User: My starting design is this 66-residue minibinder: SKDFYVSVSEEDGNYTLYIRHNGEDYKYDFVAYRSGDNVVVNQDPFDIEDKELYDAAMDEIERFVQ

Its target is an HTH hxlR-type domain-containing protein: MSPSPLAAALERVGDRWSLLLVESLLDGPRRFNELSEQVPGIAPNILTGRLRRLERAGIVRSAPYSRRPLRVEYALTGDGRDLASALRLLADWGARRSSGGVAEAYEPMRHATCGTPLEARWYCPTCALAVSDQEAADTRIV

Co-folded model of the target and the binder:
């Protein structure tokens, strides 16, 4: 049996620290100390190692902002930004399962035009309509 | 001539810059890695105002970090 596409994704980003770092970078480039503040509890050497791993995996890139010593800021690559929707859906799922502080701290994406919290739906381009979550879950690719 | 001594040590990806300058000892913990010909420094608490001392410290960091 071939490895699943999910297993392939997990080989690149399948740890808690890697996904939290990608989440922190969704809003733009971050310096090391900013990442450390946004992902509390990660030791500095572990954070450094995870950023190197994400860089080698092509998910994160670095750019200098200071020389001597060389200091860099980190940003998502195009490949890294392709994870944005999946990560936001995972965060939405996590917030719905929780009550209290986690749910209250989470800010959903909003439509800039009207302010309504956005919802994710599968869309069928042939039928020109969104499908329900239940119908989408029952759909298979042949 | 310089009136200071610098060295760097490492344990599990954690580095320490040690400085003796004018009889005073200073210690800075930092994290870093080598990228090609350069050393990237993350978590950088250096507050060294003396330029010759700063340059010597940076030279030692760049030499030591593999």
């Amino acid at each position: 049996m071939s490895p699943s596409p999910l297993a392939a994704a997990l080989e690149r980003v399948g740890d808690r620290w890697s996904l939290l770092l990608v989440e922190s970078l969704l809003d733009g480039p971050r310096r090391f100390n900013e990442l450390s503040e946004q992902v509390p509890g990660i030791a500095p050497n572990i954070l450094t190692g995870r950023l190197r791993r994400l860089e080698r995996a092509g998910i994160v890139r670095s750019a200098p902002y200071s020389r001597r010593p060389l200091r860099v800021e980190y940003a998502l690559t195009g490949d890294g930004r392709d994870l944005a929707s999946a990560l936001r859906l995972l965060a939405d799922w996590g917030a719905r399962r929780s009550s209290g502080g986690v749910a209250e701290a989470y800010e959903p994406m909003r439509h800039a035009t009207c302010g309504t919290p956005l919802e994710a739906r599968w869309y069928c381009p042939t039928c020109a309509l969104a499908v329900s979550d239940q119908e989408a879950a029952d759909t298979r690719i042949v | 001539s310089k009136d200071f001594y610098v060295s760097v040590s490492e344990e599990d990806g954690n580095y320490t810059l040690y400085i003796r300058h004018n009889g005073e000892d200073y210690k800075y913990d930092f994290v870093a890695y080598r990228s090609g010909d350069n050393v990237v420094v993350n978590q950088d608490p250096f507050d060294i105002e003396d330029k010759e001392l700063y340059d010597a410290a940076m030279d030692e960091i760049e030499r030591f970090v593999q």

How does the binder sit?

Reply: All structures and binding effects here are computed predictions, not measurements. The binder's fourth strand runs along the target's Pro69 and Leu70, while its third and fourth strands cover the target's Phe32, Thr48 and Tyr74. On the binder's helix, Asp55, Asp59 and Glu62 form salt bridges with target Arg68.

User: Binder Asn42, on the fourth strand, touches target Phe32 and hydrogen-bonds to Thr48 and Tyr74. Does mutating asparagine 42 to phenylalanine improve recognition?

Reply: No, predicted recognition worsens sharply, and no reliable pose emerges. Phenylalanine's side chain cannot make those hydrogen bonds, which probably matters.

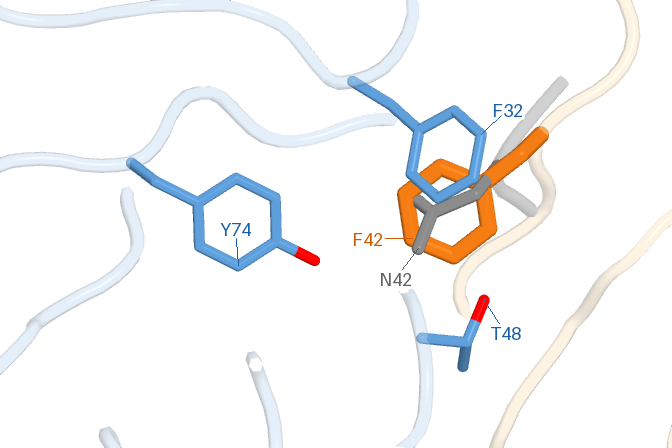
Asparagine 42 to phenylalanine, with the old side chain gray, the new one orange, and target Phe32, Thr48 and Tyr74 blue. Here and below, any dashes link polar atoms that lie close in one sampled model; the description keeps to bonds found in a majority of the models.

User: On the binder's helix, Met58 touches target Arg68 and Pro69, and Glu62 pairs with Arg68. Is asparagine 42 to phenylalanine tolerated alongside methionine 58 to arginine and glutamate 62 to tyrosine?

Reply: No, much predicted affinity is lost, and the pose is uncertain. Beyond the phenylalanine, the more positive helix may repel target Arg68.

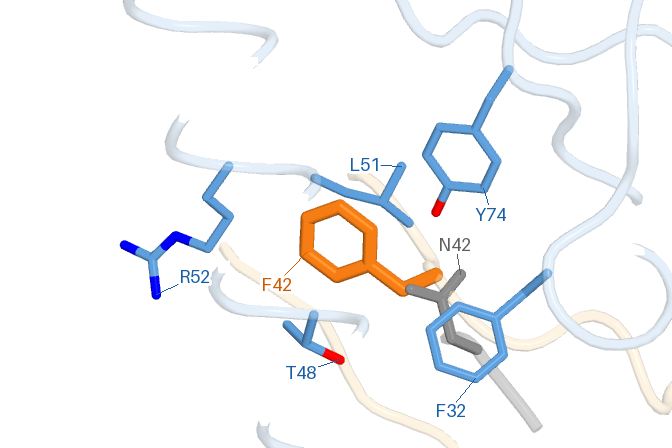
Asparagine 42 to phenylalanine near target Phe32, Arg52 and Tyr74.

User: Binder Val40, on the fourth strand, rests against target Leu70 and Val72. Would valine 40 to isoleucine be a step backward?

Reply: No, it is a large predicted step forward, making this the best design so far. Isoleucine touches the same residues, and its extra carbon probably fills this hydrophobic patch better.

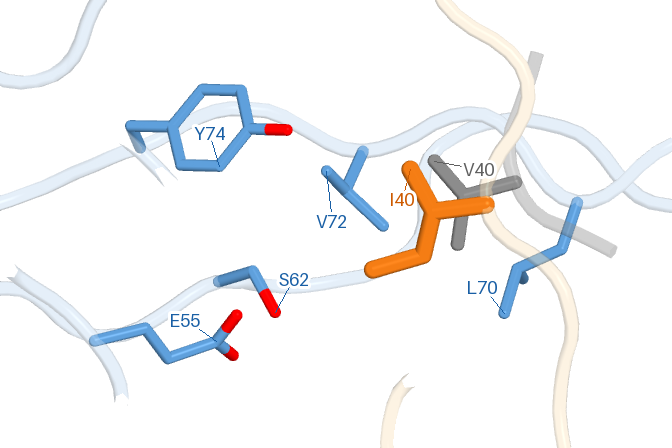
Valine 40 to isoleucine beside target Leu70 and Val72.

User: In that design, the third strand's Val31 touches target Phe32, Pro44, Asn45 and Thr48. Could valine 31 to threonine weaken the interaction?

Reply: Unlikely; predicted binding stays similar, so valine remains. Threonine gains a hydrogen bond to target Thr48 but loses Phe32, perhaps an even trade. Binder Asp44 also settles against target Pro69 and Arg71.

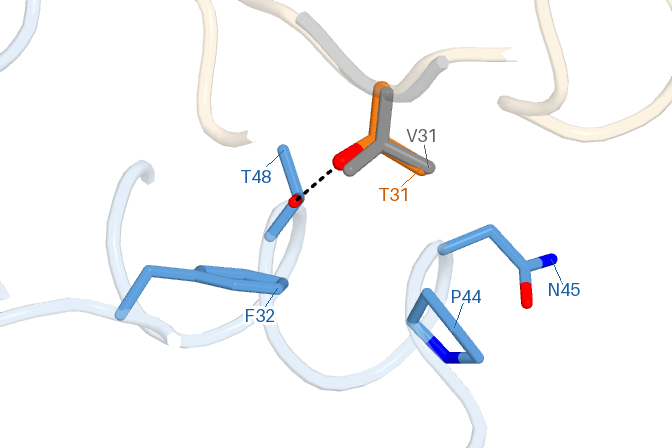
Valine 31 to threonine near target Phe32, Pro44, Asn45 and Thr48.

User: Does asparagine 42 to serine, shortening the side chain bonded to target Thr48 and Tyr74, disrupt association?

Reply: Yes, modelled association is severely disrupted, with no dependable pose. Serine is polar but probably too short to bridge both partners.

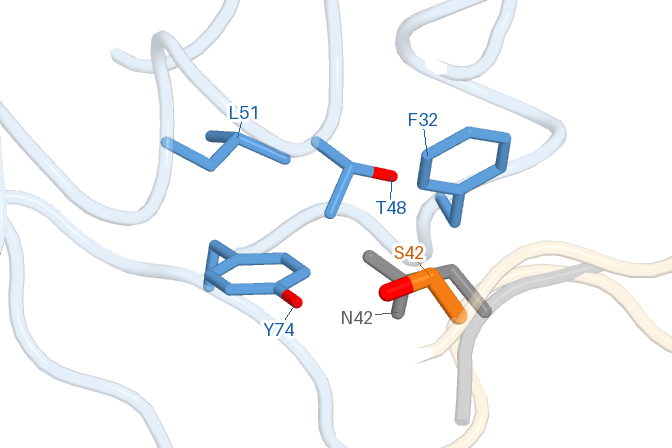
Asparagine 42 to serine near target Thr48 and Tyr74.

User: Binder Tyr33 lies against target Thr48 and Arg52 and hydrogen-bonds to Glu55 and Tyr74. Binder Asp44 and Tyr54 hydrogen-bond to target Arg71 and Arg68, respectively. Do tyrosine 33 to glutamate, aspartate 44 to asparagine and tyrosine 54 to phenylalanine improve recognition?

Reply: No, predicted recognition is far worse, and the binder's placement is unclear. Losing the tyrosines' hydrogen bonds may contribute, though no mutation is isolated.

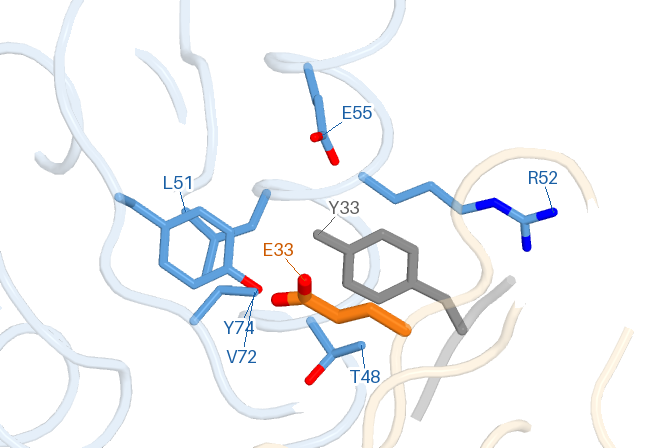
Tyrosine 33 to glutamate, laid onto the earlier pose, near target Arg52, Glu55 and Tyr74.

User: Binder Val41 touches target Pro69, as Met58 does, and pairs backbones with target Leu70. Are tyrosine 33 to serine, valine 41 to glutamine and methionine 58 to proline tolerated?

Reply: No, computed affinity falls steeply, without a credible pose. Serine removes an aromatic contact, and proline may distort the helix.

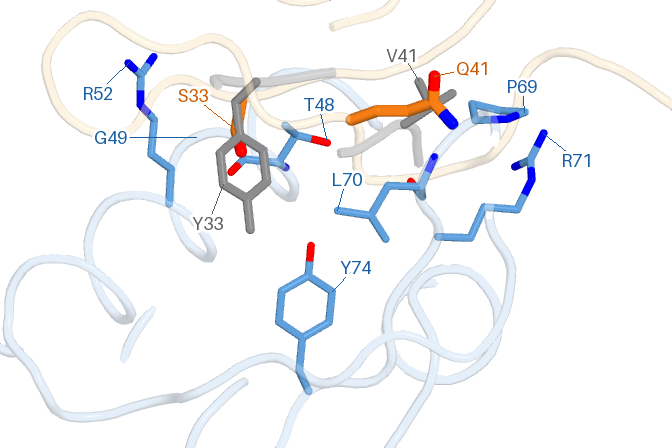
Tyrosine 33 to serine and valine 41 to glutamine, laid onto the earlier pose, near target Arg52 and Pro69.

User: Binder Val39, on the fourth strand, only grazes target Leu70. Would valine 39 to isoleucine be a step backward?

Reply: Yes, predicted binding worsens greatly. Isoleucine makes the same marginal contact, so the contacts don't explain it.

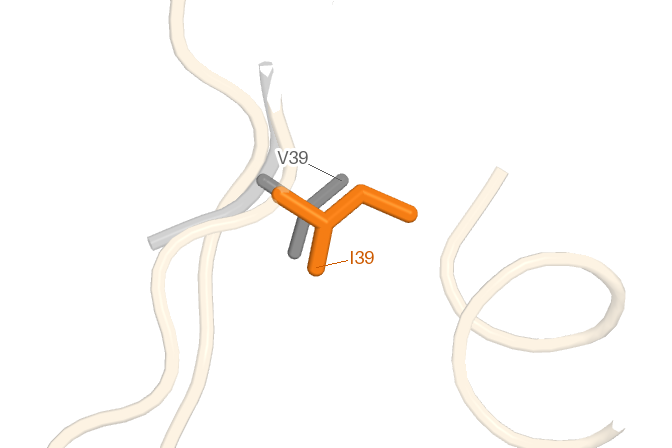
Valine 39 to isoleucine, with no target residue close enough to draw.

User: Binder Ile40, Val41 and Met58 line the target's stretch from Arg68 to Val72. Could isoleucine 40 to valine, valine 41 to leucine and methionine 58 to glutamine weaken the interaction?

Reply: Yes, it is expected to weaken greatly, and no pose is convincing. Undoing the helpful isoleucine probably contributes.

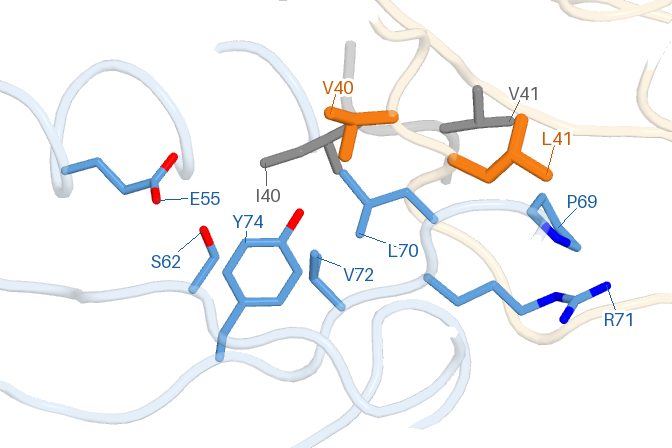
Valine 41 to leucine and isoleucine 40 to valine near target Pro69, Leu70 and Val72.

User: Binder Val31 and Asn42 both meet target Phe32 and Thr48, while Met58 meets target Arg68 and Pro69. Do valine 31 to threonine, asparagine 42 to histidine and methionine 58 to valine disrupt association?

Reply: No, predicted association improves, and this mutant becomes the best design so far. His42 keeps both hydrogen bonds and packs against target Thr48 and Tyr74 as well as Phe32. Thr31 bonds to target Thr48 and Val58 keeps methionine's partners, though binder Asp55 loses a backbone hydrogen bond to target Arg68. Histidine's polar ring may fit more snugly, but the gain belongs to the combination.

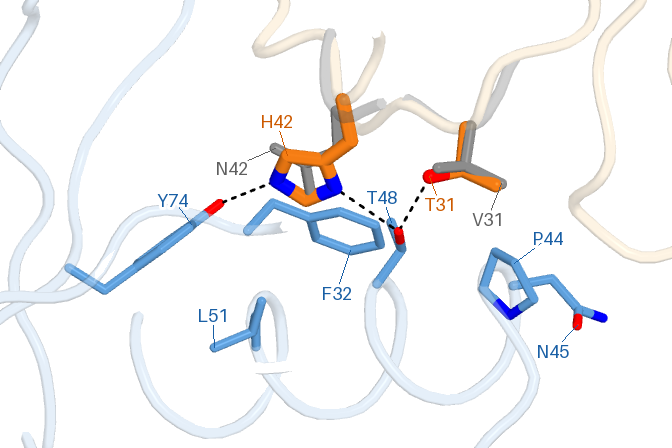
Asparagine 42 to histidine and valine 31 to threonine near target Phe32, Thr48 and Tyr74.

User: Does histidine 42 to isoleucine, replacing that ring against target Thr48 and Tyr74, improve recognition?

Reply: No, predicted recognition drops sharply, leaving no trustworthy pose. Hydrophobic bulk apparently cannot replace the hydrogen bonds.

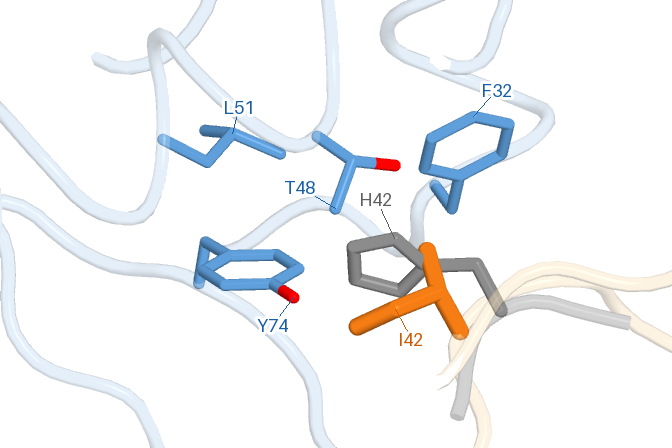
Histidine 42 to isoleucine near target Thr48 and Tyr74.

User: Binder Thr31 and His42 bond to target Thr48, and Val41 touches target Pro69. Are threonine 31 to tyrosine, valine 41 to aspartate and histidine 42 to leucine tolerated?

Reply: No, modelled affinity plunges and the pose is unresolved. Leucine lacks histidine's polar atoms, tyrosine may crowd the site, and aspartate may suit proline poorly.

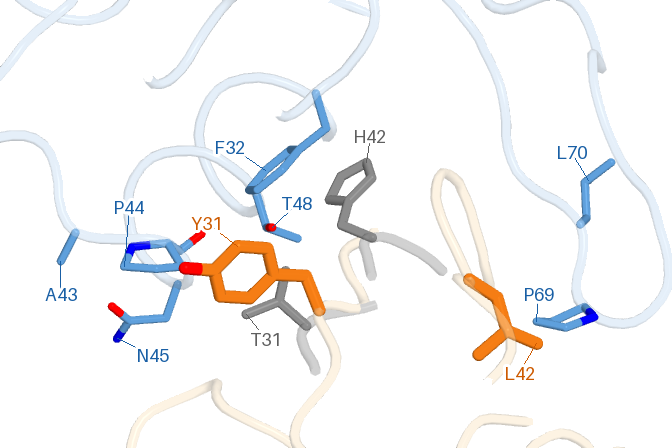
Threonine 31 to tyrosine and histidine 42 to leucine, laid onto the earlier pose, near target Phe32, Pro44 and Thr48.

User: Binder Ser35 hydrogen-bonds to target Glu55, loop residue Phe46 touches target Pro69, and Asp59 pairs with target Arg68. Would serine 35 to aspartate, phenylalanine 46 to arginine and aspartate 59 to leucine be a step backward?

Reply: Yes, predicted binding is much worse. Asp35 puts like charge beside target Glu55, Arg46 finds no lasting partner, and binder positions 59 and 62 lose their salt bridges to target Arg68. Each may contribute.

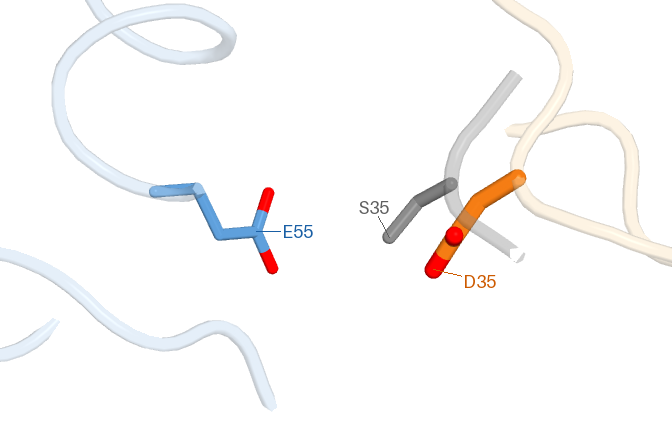
Serine 35 to aspartate beside target Glu55.

User: Binder Tyr33 and His42 both bond to target Tyr74, and loop residue Asp44 now bonds to target Asn33. Could tyrosine 33 to valine, histidine 42 to arginine and aspartate 44 to serine weaken the interaction?

Reply: Yes, a large weakening is predicted, with no reliable placement. The hydrogen bonds around target Tyr74 probably suffer.

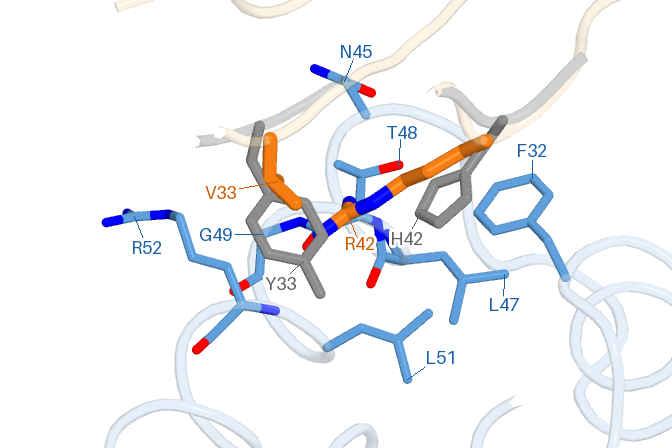
Histidine 42 to arginine and tyrosine 33 to valine, laid onto the earlier pose, near target Phe32, Thr48 and Arg52.

User: Binder Pro45 brushes target Arg71, and Tyr54 lies against target Arg68, bonding to its backbone. Do histidine 42 to arginine, proline 45 to aspartate and tyrosine 54 to aspartate disrupt association?

Reply: Yes, computed association is badly disrupted, and the pose is doubtful. Arginine may be too long for histidine's site, and aspartate too short to replace tyrosine.

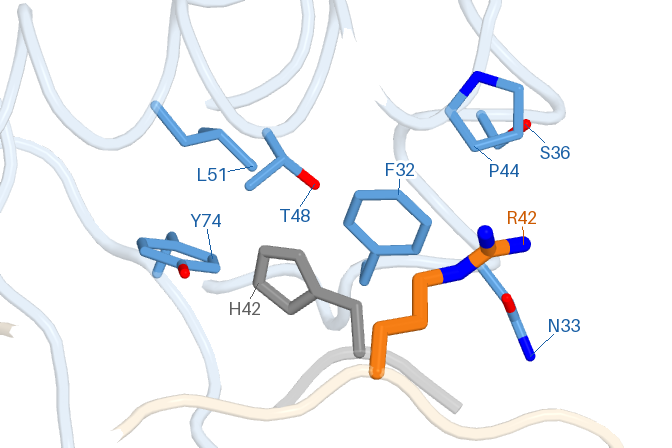
Histidine 42 to arginine, laid onto the earlier pose, near target Phe32, Thr48 and Tyr74.

User: Binder Ile40, His42 and Tyr54 meet target Val72, Tyr74 and Arg68, respectively. Do isoleucine 40 to valine, histidine 42 to tyrosine and tyrosine 54 to phenylalanine improve recognition?

Reply: No, predicted recognition worsens greatly. Val40 and Tyr42 keep their packing partners, but positions 42 and 54 lose their hydrogen bonds, and contacts with target Asn45 disappear. New contacts with target Phe32, Leu70 and Arg71 apparently cannot compensate.

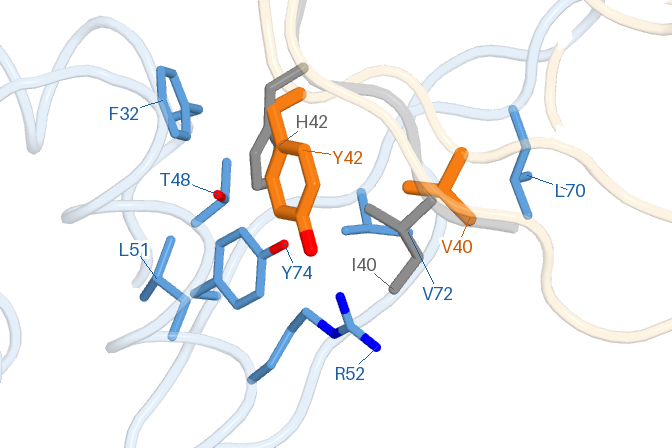
Histidine 42 to tyrosine and isoleucine 40 to valine near target Thr48, Val72 and Tyr74.

User: Which design is best overall?

Reply: The one carrying Thr31, Ile40, His42 and Val58, which has a confidently modelled interface and is predicted to bind far better than the start: SKDFYVSVSEEDGNYTLYIRHNGEDYKYDFTAYRSGDNVIVHQDPFDIEDKELYDAAVDEIERFVQ

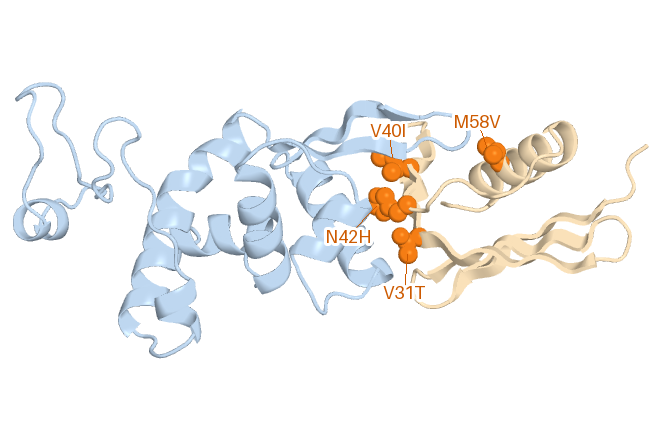
The final complex, with the target pale blue, the binder pale orange and mutated side chains as orange spheres.

User: What does this target want from a binder?

Reply: The predictions favor isoleucine at binder position 40, against target Leu70 and Val72, and histidine or asparagine at 42, hydrogen-bonding to target Thr48 and Tyr74. Position 31 accepts valine or threonine. Combined mutants suggest, less firmly, keeping the binder's Tyr33 and Tyr54 for packing and hydrogen bonds, Val41 and a hydrophobic residue at 58 against target Pro69, and acidic helix residues around target Arg68.

They disfavor purely hydrophobic or very short side chains at 42 and isoleucine at 39. Arginine or tyrosine at 42, proline in the helix and negative charge beside target Glu55 also look risky, though each appears only alongside other mutations.